# Shaping an antibody Fv against the sulfur carrier protein ThiS

The target, ThiS from Bacillaceae: MQVKINGEQTEVPDSIQYVSDLTKHLGIDQKTIVVEKNAEILERENHGESVVSAGDSYEIVTFVGGG

The starting heavy and light variable domains: VH: EVQLVESGGGLVQPGGSLRLSCAASGFSMTVFGMNWVRQAPGKGLEWVGEIEVKPEGYTTHYAESVKGRFTISRDDSKNSLYLQMNSLKTEDTAVYYCAREFQTGIGGGGDPVRDNPWGQGTTVTVSS VL: DIVMTQTPLSLSVTPGQPASISCKSSQSLLDSDGDSLLNWVLQKPGQSPQRLIYEASNRFSGVPDRFSGSGSGTDFTLKISRVEAEDVGVYYCMQDLDLWTFGQGTKLEIK

The two are predicted to dock like this:
Amino acid sequence: MQVKINGEQTEVPDSIQYVSDLTKHLGIDQKTIVVEKNAEILERENHGESVVSAGDSYEIVTFVGGG
Amino acid sequence: EVQLVESGGGLVQPGGSLRLSCAASGFSMTVFGMNWVRQAPGKGLEWVGEIEVKPEGYTTHYAESVKGRFTISRDDSKNSLYLQMNSLKTEDTAVYYCAREFQTGIGGGGDPVRDNPWGQGTTVTVSS
Amino acid sequence: DIVMTQTPLSLSVTPGQPASISCKSSQSLLDSDGDSLLNWVLQKPGQSPQRLIYEASNRFSGVPDRFSGSGSGTDFTLKISRVEAEDVGVYYCMQDLDLWTFGQGTKLEIK
């Protein structure tokens, strides 16, 4: 399925169900992150239950050393 | 497979300019900060600078040794990172590597220990 | 800047014997999650750097289990339980908590 991530159309596996699956797929699930889903802040405690759908738009910021 | 491939190195005179490119594949660059690292002949690794992701405004930070002379940019639609080097000095002679910010995720998008290669680098020689 | 100090800067080891490298940071490397953002990197002769250890103690995939990292906060150690010929090269500690800084490197040789 296609989702937009930080302004870029991105193909992700159809097996992804929740935002926590998406962040694992992107390799950022072990970081402190801020996720905005479809222009709304998604609190970290809700990542495990928020559904990922084709056409969703995400803005994701990670907090890591060096960046 | 995650890969980073640097290009654009060469021989340049002091005061000259050179633009390096880094092509990323096997991952989406858009969610990662990106870094440049260099190694002068016979010396250790030295961080050059970073560029953050688009939601952070593509903010850049530089080592003092290059600030004001080097500019990092990225094009996420091309999965590419760039280093514009101006006013080059002989001490800028090095192999230049691009590197993705480190990520420790156990996610399904890849094995975290295989997701963090360094490329072979591109050599910049600044000499009269 | 966070300063990284490695000791020793050079190490000569008989094959099959252990080796130990110390890395100290000028500031705590603990992040908000309680992880120490300390990495170990190996550069073999004529090759690009390769990552060995992340978050002080976790091996990257494909890194032999004879490599182990330990420590927290400011004091860290890389140990090789039995040095092999393929382990020669320069070992760097690196912090990625606040920008990146590298230690000076430790050259490992076989004697």
């Amino acid at each position: 399925m296609q989702v937009k991530i930080n302004g870029e159309q991105t193909e992700v596996p159809d097996s992804i169900q929740y935002v926590s699956d998406l962040t694992k797929h992107l390799g950022i699930d072990q970081k402190t992150i801020v996720v905005e889903k479809n222009a709304e802040i998604l609190e970290r405690e809700n990542h495990g239950e928020s559904v990922v759908s084709a056409g969703d738009s995400y803005e994701i910021v990670t907090f890591v050393g060096g960046g | 497979e995650v890969q980073l491939v640097e290009s654009g190195g060469g021989l340049v005179q002091p005061g000259g300019s050179l633009r390096l490119s880094c092509a990323a594949s096997g991952f989406s660059m858009t969610v990662f900060g990106m870094n440049w690292v260099r190694q002068a002949p016979g010396k250790g690794l030295e961080w050059v600078g970073e560029i953050e992701v688009k939601p952070e405004g593509y903010t850049t930070h530089y080592a003092e040794s290059v600030k004001g002379r080097f500019t990092i940019s990225r094009d996420d639609s091309k999965n590419s990172l760039y280093l514009q080097m101006n006013s080059l000095k002989t001490e800028d002679t090095a192999v230049y590597y691009c590197a993705r910010e480190f990520q420790t995720g156990i996610g399904g998008g890849g094995d975290p220990v295989r997701d963090n290669p360094w490329g072979q680098g591109t050599t910049v020689t600044v000499s009269s | 800047d966070i300063v990284m100090t490695q000791t020793p800067l050079s190490l000569s080891v008989t094959p099959g014997q252990p080796a130990s490298i110390s890395c100290k940071s000028s500031q705590s490397l603990l992040d908000s999650d309680g992880d120490s953002l300390l990495n170990w990197v190996l550069q073999k002769p004529g090759q690009s750097p390769q990552r060995l250890i992340y978050e002080a103690s976790n091996r990257f995939s494909g890194v032999p289990d004879r490599f182990s990292g330990s420590g927290s906060g400011t004091d860290f150690t890389l140990k090789i339980s039995r040095v092999e010929a393929e382990d020669v090269g320069v070992y760097y500690c690196m912090q990625d908590l606040d920008l990146w800084t590298f230690g000076q490197g430790t050259k490992l040789e076989i004697k």

The site spans the target's strand and turn from Ile5 to Glu8, the stretch from Leu26 to Thr32, and the strand that runs from Glu59 into the Val64–Gly66 tail. It mixes hydrophobic side chains, charges and exposed backbone, and the heavy chain makes most of the starting contacts. Numbering is sequential along each chain.

All structures and effects on binding here are a computational model's estimates, presumably reasonable but not measured.

## Round 1

The changes under evaluation are heavy-chain K54R/I106P, and the result is predicted to bind more tightly than the starting design. In CDR-H2, Lys54 only grazes target Asn6 and Gly7, whereas arginine rests against Asn6 and forms a salt bridge with Glu59. Pro106 in CDR-H3 has no steady contact, so the new charge pair is the likelier cause, though neither change is tested alone. This variant becomes the incumbent, the design on which further changes are made.

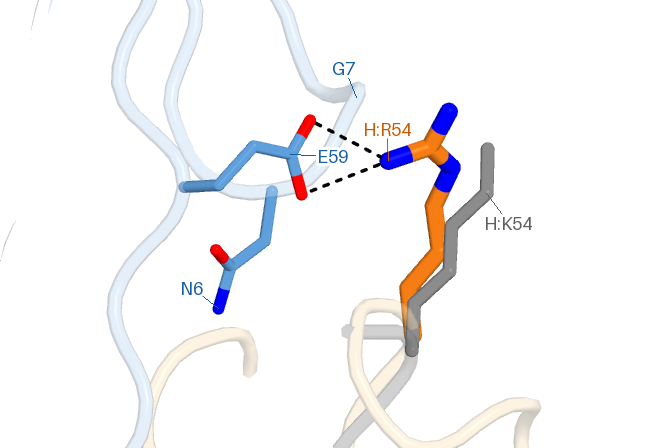
Heavy-chain K54R near target Asn6, Gly7 and Glu59, with the old side chain gray, the new one orange and target residues blue. These views use one predicted model apiece and draw its polar contacts as dashes; the text goes by what most predictions agree on, which may be fewer bonds.

## Round 2

With heavy-chain F32S and light-chain L37R/D96G, predicted affinity falls far below the incumbent's. Phe32 had lain against target Ile28, and Leu37 against target Val64, which Asp96 brushed. The variant cannot be placed reliably, so we can only infer that trading hydrophobic contacts for polar and charged groups is costly.

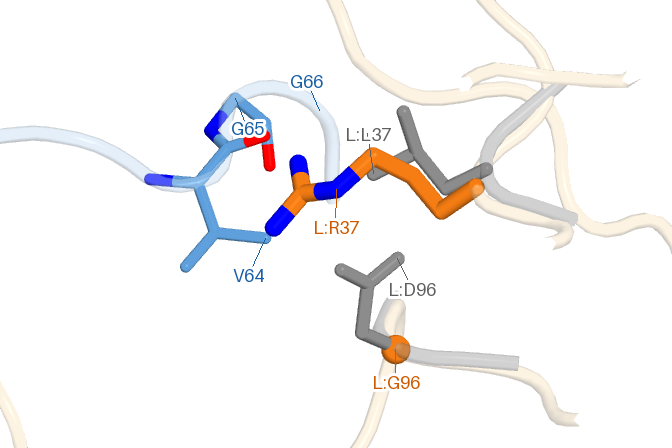
Light-chain L37R/D96G, laid onto the earlier pose beside target Val64, Gly65 and Gly66.

## Round 3

When heavy-chain F32W/G110Y and light-chain S32E enter the incumbent, predicted binding declines. Heavy-chain Trp32 reaches target Gly27 as well as Ile28, Tyr110 finds no lasting partner, and light-chain Glu32 loses serine's faint touch on target Gly66. These contacts do not clearly explain the decline.

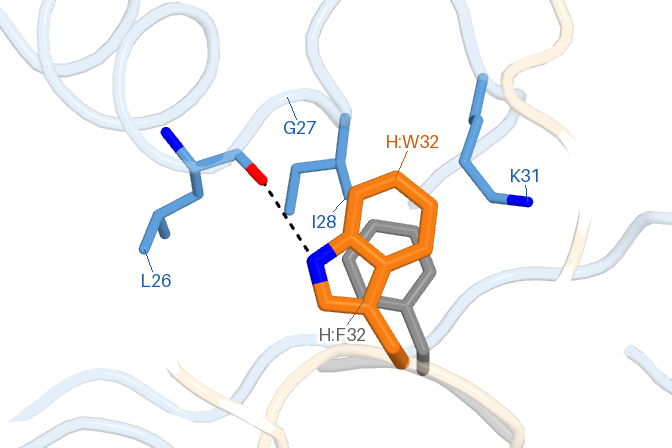
Heavy-chain F32W beside target Leu26, Gly27, Ile28 and Lys31.

## Round 4

The short version for heavy-chain V31Y/R114E: binding is expected to be far worse. Val31 in CDR-H1 had nestled against target Leu26 and Ile28, while Arg114 in CDR-H3 had no steady contact. Tyrosine may be too large for that hydrophobic patch, but no dependable pose emerges to show it.

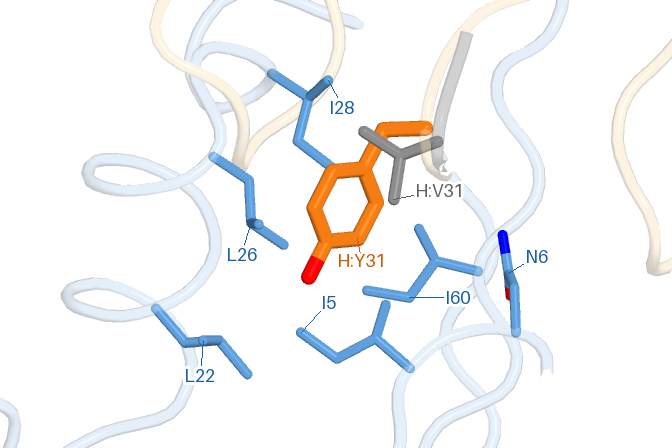
Heavy-chain V31Y, laid onto the earlier pose near target Leu26, Ile28 and Ile60.

## Round 5

By the model's reckoning, heavy-chain R114S binds about as well as the incumbent. Neither side chain holds the target. Contacts elsewhere with target Glu8, Lys31 and Val64 drop away without evident cost, and the incumbent stays.

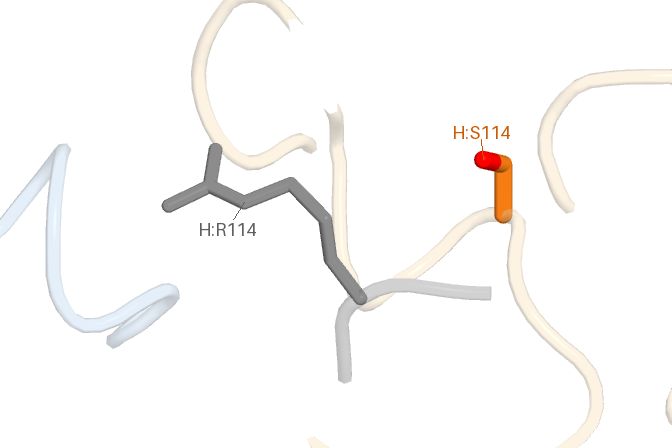
Heavy-chain R114S, with the old binder laid onto the new pose and no target residue close enough to draw.

## Round 6

The computed binding call for heavy-chain R114N is essentially no change. Asparagine also finds no steady partner, suggesting that a positive charge matters little here. Arg114 is retained.

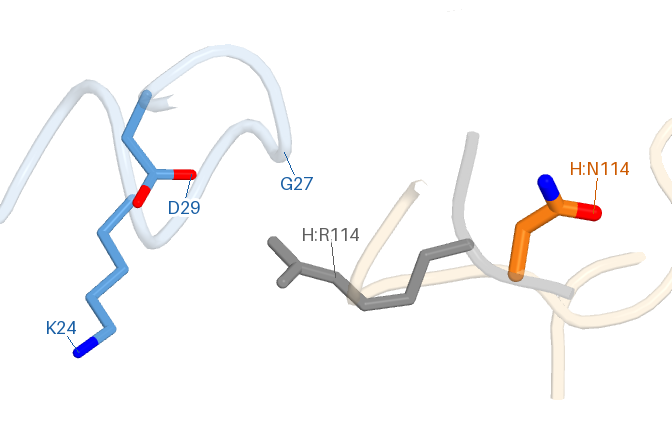
Heavy-chain R114N with target Lys24, Gly27 and Asp29.

## Round 7

Light-chain D96I is under evaluation, and it yields a tighter predicted binder than the incumbent. Aspartate in CDR-L3 hardly meets target Val64, while isoleucine packs against it, plausibly giving that nonpolar side chain a better-matched neighbor. Heavy-chain Glu101 also gains contact with target Val64, and light-chain Leu37 with target Gly65. The change is carried forward.

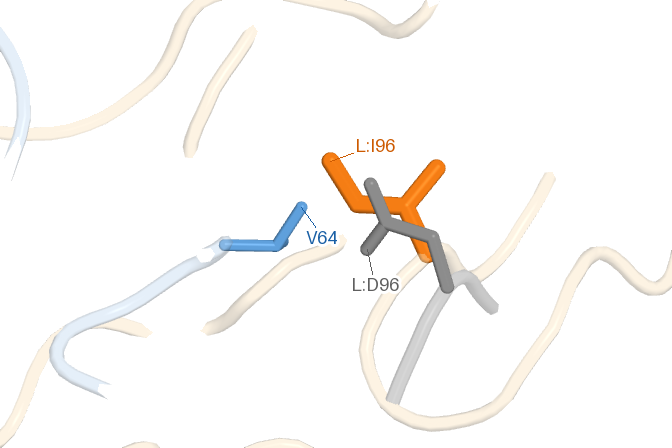
Light-chain D96I beside target Val64.

## Round 8

With heavy-chain S28T and light-chain D33Y, modelled affinity rises above the incumbent's. Thr28 firms up a marginal contact with target Leu26. In CDR-L1, Asp33 had skimmed target Thr32 and Gly66; tyrosine lies against Lys31 and hydrogen-bonds to Thr32, as suits a ring bearing a hydroxyl. Light-chain Asp31 also gains a salt bridge to target Lys31. The credit cannot be divided, and both changes are kept.

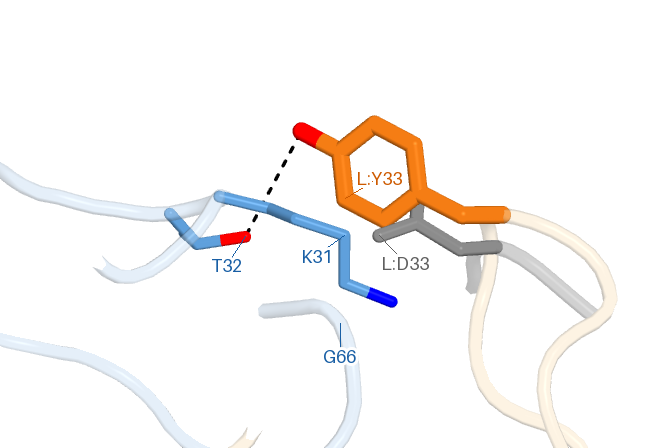
Light-chain D33Y beside target Lys31, Thr32 and Gly66.

## Round 9

When light-chain E55F is introduced, predicted binding declines steeply. Glu55 in CDR-L2 forms a salt bridge with target Lys31, and phenylalanine offers no stable contact in exchange. Heavy-chain contacts with target Gln30 and Val64 also disappear. This single change argues that the charge pair is important.

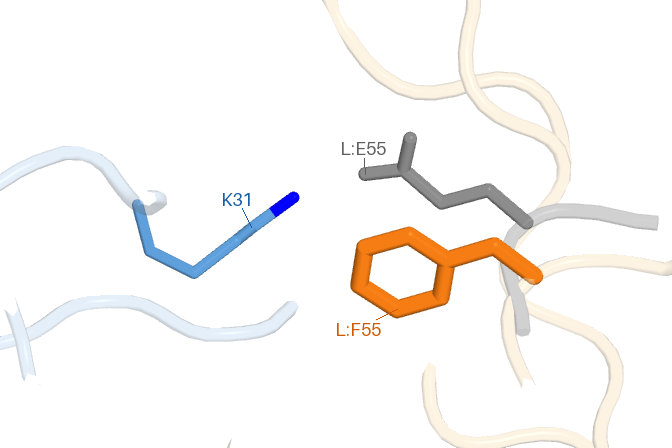
Light-chain E55F beside target Lys31.

## Round 10

In short, heavy-chain R114Y with light-chain S32L/L37F is expected to bind worse. Tyr114 loses arginine's glancing contacts, and Leu32 stays marginal. Phe37 extends leucine's contact with target Val64 to Gly65, while heavy-chain Thr104 loses Val64. The ring may crowd the target's tail, although the three changes are not separated.

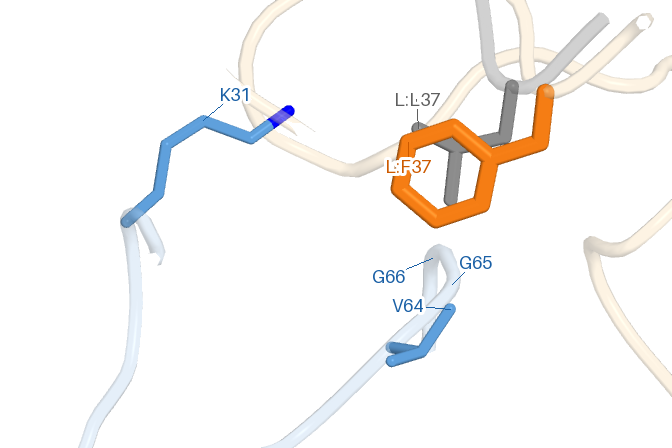
Light-chain L37F beside target Lys31, Val64, Gly65 and Gly66.

## Round 11

As the model sees it, heavy-chain R114E is about as good a binder as the incumbent, which stays. Arginine only brushes target Lys24 and Gly27, and glutamate holds nothing steadily. Since charge reversal is tolerated here, V31Y becomes the likelier cause of the loss in round 4.

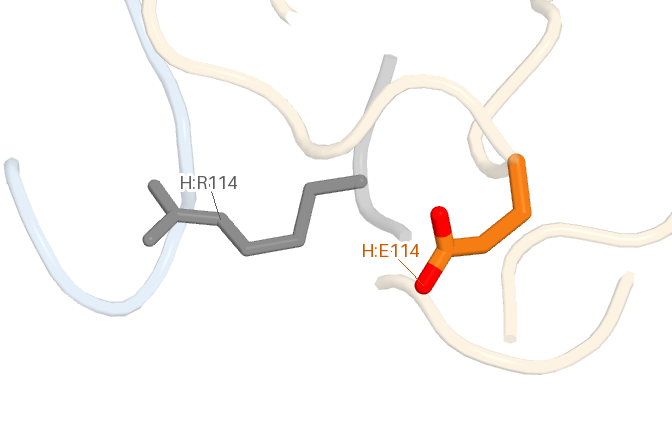
Heavy-chain R114E, with the old binder laid onto the new pose and no target residue within drawing range.

## Round 12

The call for heavy-chain T30L/R114D with light-chain L97Y is a predicted gain in binding. Leu30 keeps threonine's backbone hydrogen bond to target Asn6 and its contact with Ile5, and now leans on Glu8 in place of Asn6. Asp114 remains peripheral.

In CDR-L3, Leu97 had scarcely reached the target's tail, whereas Tyr97 rests on Gly66 and bonds to it backbone to backbone. Glycine leaves its main chain open to such an approach. Heavy-chain Val31 also reaches target Ile60. All three changes enter the incumbent, their separate shares unknown.

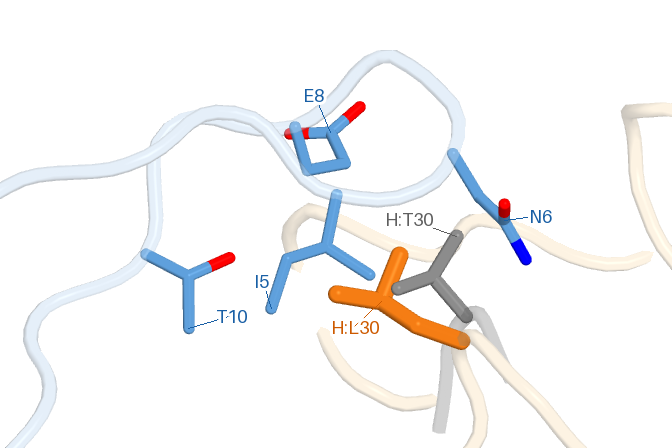
Heavy-chain T30L beside target Ile5, Asn6, Glu8 and Thr10.

## Round 13

Here heavy-chain L30I and light-chain L37F/Y97K are evaluated, and the result is a far looser predicted binder. Ile30 and Phe37 keep their predecessors' contacts, while Lys97 retains the backbone bond to target Gly66 but loses the packing. Heavy-chain residues 102 to 104 shed hydrogen bonds to target Asp29 and Gln30, so part of the cost may arise away from the changed positions.

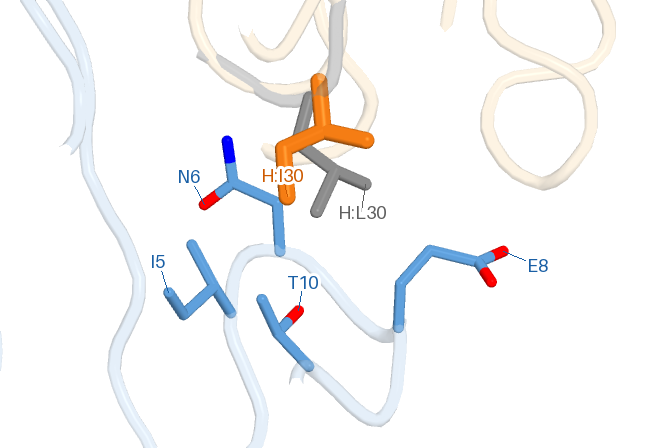
Heavy-chain L30I beside target Ile5, Asn6, Glu8 and Thr10.

## Round 14

With heavy-chain E101H and light-chain Y97T, computed affinity decreases. Glu101 hydrogen-bonds to target Gln30 and Thr62, and Tyr97 holds target Gly66; both replacements merely graze target Val64. Either loss could account for the result.

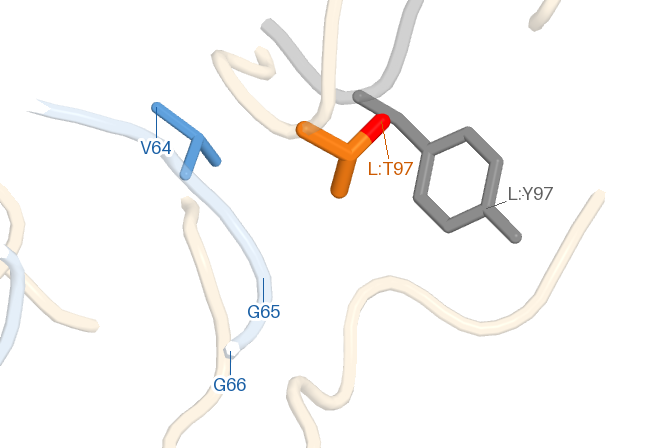
Light-chain Y97T beside target Val64, Gly65 and Gly66.

## Round 15

When heavy-chain R54L goes into the incumbent, modelled binding drops sharply. Leucine cannot replace arginine's salt bridge to target Glu59 and only skims Asn6 and Gly7. CDR-H3 also loosens on target Asp29 and Gln30. Since the original lysine made no such bridge either, arginine's reach and guanidinium group probably matter along with its charge.

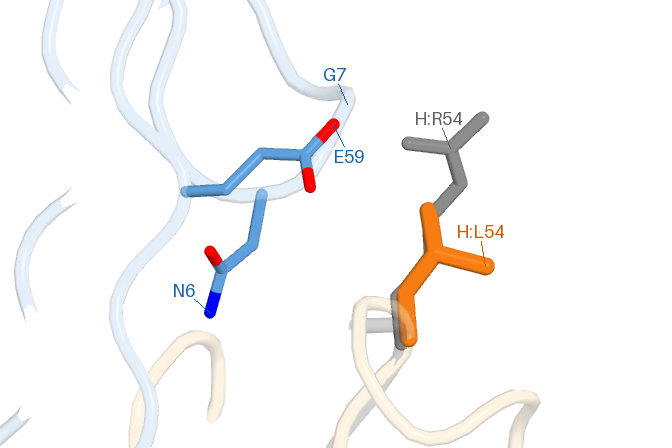
Heavy-chain R54L beside target Asn6, Gly7 and Glu59.

## Round 16

The brief forecast for heavy-chain Q103R: likely worse binding. Glutamine hydrogen-bonds to the backbone of target Gly27 and Asp29 and fits against Ile28 and Asp29. Arginine makes only slight contact, and neighboring heavy-chain Phe102 and Thr104 lose backbone bonds. The longer, charged side chain seems a poor fit despite the nearby aspartate.

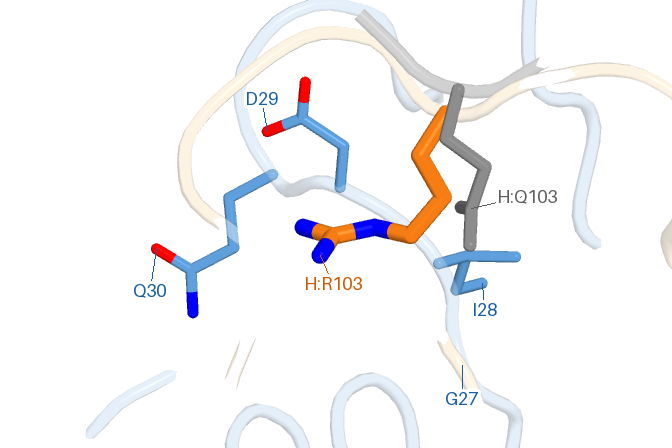
Heavy-chain Q103R beside target Gly27, Ile28, Asp29 and Gln30.

## Round 17

By the model's estimate, heavy-chain V31L/G108D is a much weaker binder than the incumbent. Leu31 meets the same hydrophobic residues as valine. Asp108 trades glycine's backbone bond to target Asp29 for a salt bridge with target Arg44, while heavy-chain Gln103 and Thr104 lose their bonds to Asp29. The new charge pair apparently cannot offset the disturbed loop, though leucine's bulk may also contribute.

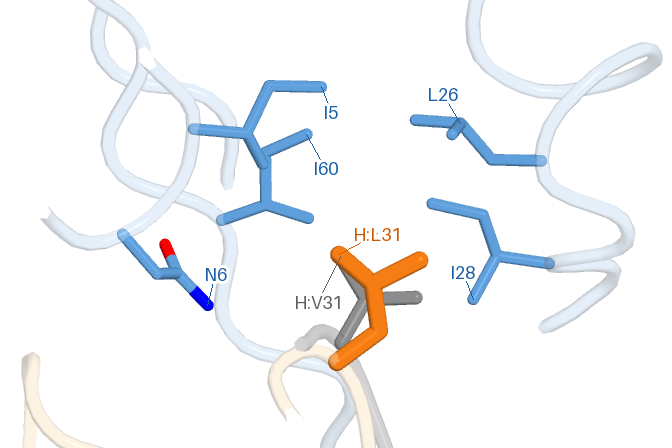
Heavy-chain V31L near target Leu26, Ile28 and Ile60.

## Round 18

The binding call for heavy-chain Q103N/G105T is a predicted loss. Asn103 keeps glutamine's hydrogen bonds and adds one to target Gln30, but no longer packs against Ile28. Thr105 touches target Asp29 without glycine's backbone bond, and heavy-chain Gly107 loses its bond there too. The shorter amide, the missing glycine or both may be responsible.

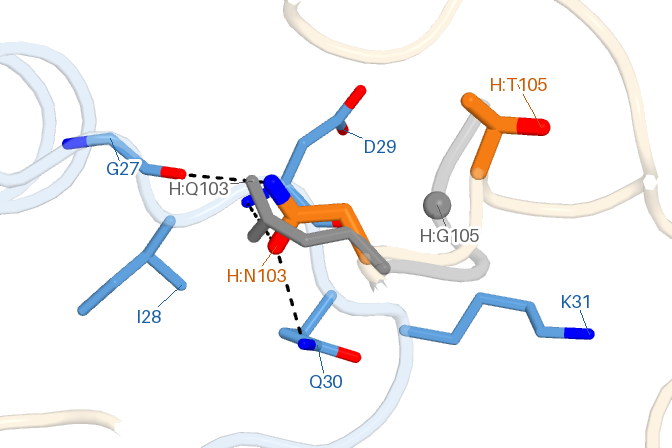
Heavy-chain Q103N/G105T beside target Gly27 through Lys31.

## The best design and what the target wants

The round 12 design is best overall, with a confidently modelled interface and far better predicted binding than the start. It carries heavy-chain S28T/T30L/K54R/I106P/R114D and light-chain D33Y/D96I/L97Y.

Its sequences: VH: EVQLVESGGGLVQPGGSLRLSCAASGFTMLVFGMNWVRQAPGKGLEWVGEIEVRPEGYTTHYAESVKGRFTISRDDSKNSLYLQMNSLKTEDTAVYYCAREFQTGPGGGGDPVDDNPWGQGTTVTVSS VL: DIVMTQTPLSLSVTPGQPASISCKSSQSLLDSYGDSLLNWVLQKPGQSPQRLIYEASNRFSGVPDRFSGSGSGTDFTLKISRVEAEDVGVYYCMQIYDLWTFGQGTKLEIK

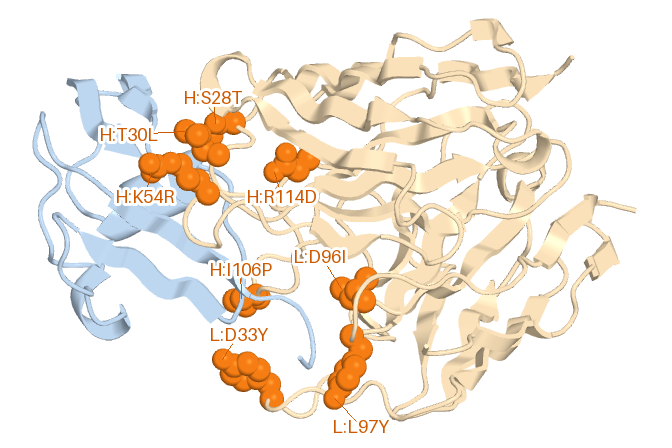
The whole final complex, target pale blue and binder pale orange, with side chains that differ from the start as orange spheres.

The predictions most clearly favor two charge pairs: heavy-chain Arg54 with target Glu59, and light-chain Glu55 with target Lys31, which light-chain Asp31 and Asp35 also engage. They favor hydrophobic light-chain Ile96 against target Val64, and the neutral amide of heavy-chain Gln103 along the target's Gly27–Asp29 backbone.

On the less direct evidence of combined changes, they favor aliphatic heavy-chain Leu30 and Val31 against target Ile5, Leu26, Ile28 and Ile60, with heavy-chain Phe32 alongside. They also favor light-chain tyrosines at 33 and 97, hydrogen-bonding heavy-chain Glu101, and a glycine-rich CDR-H3 whose backbone wraps target Asp29. Heavy-chain position 114 tolerates varied polar side chains.

The predictions disfavor replacing either key charge with a hydrophobic group. Variants with extra bulk at heavy-chain 31 or light-chain 37, or side chains in place of heavy-chain Gly105 or Gly108, also fare poorly, and a weakened CDR-H3 hold on target Asp29 and Gln30 is a recurring warning sign.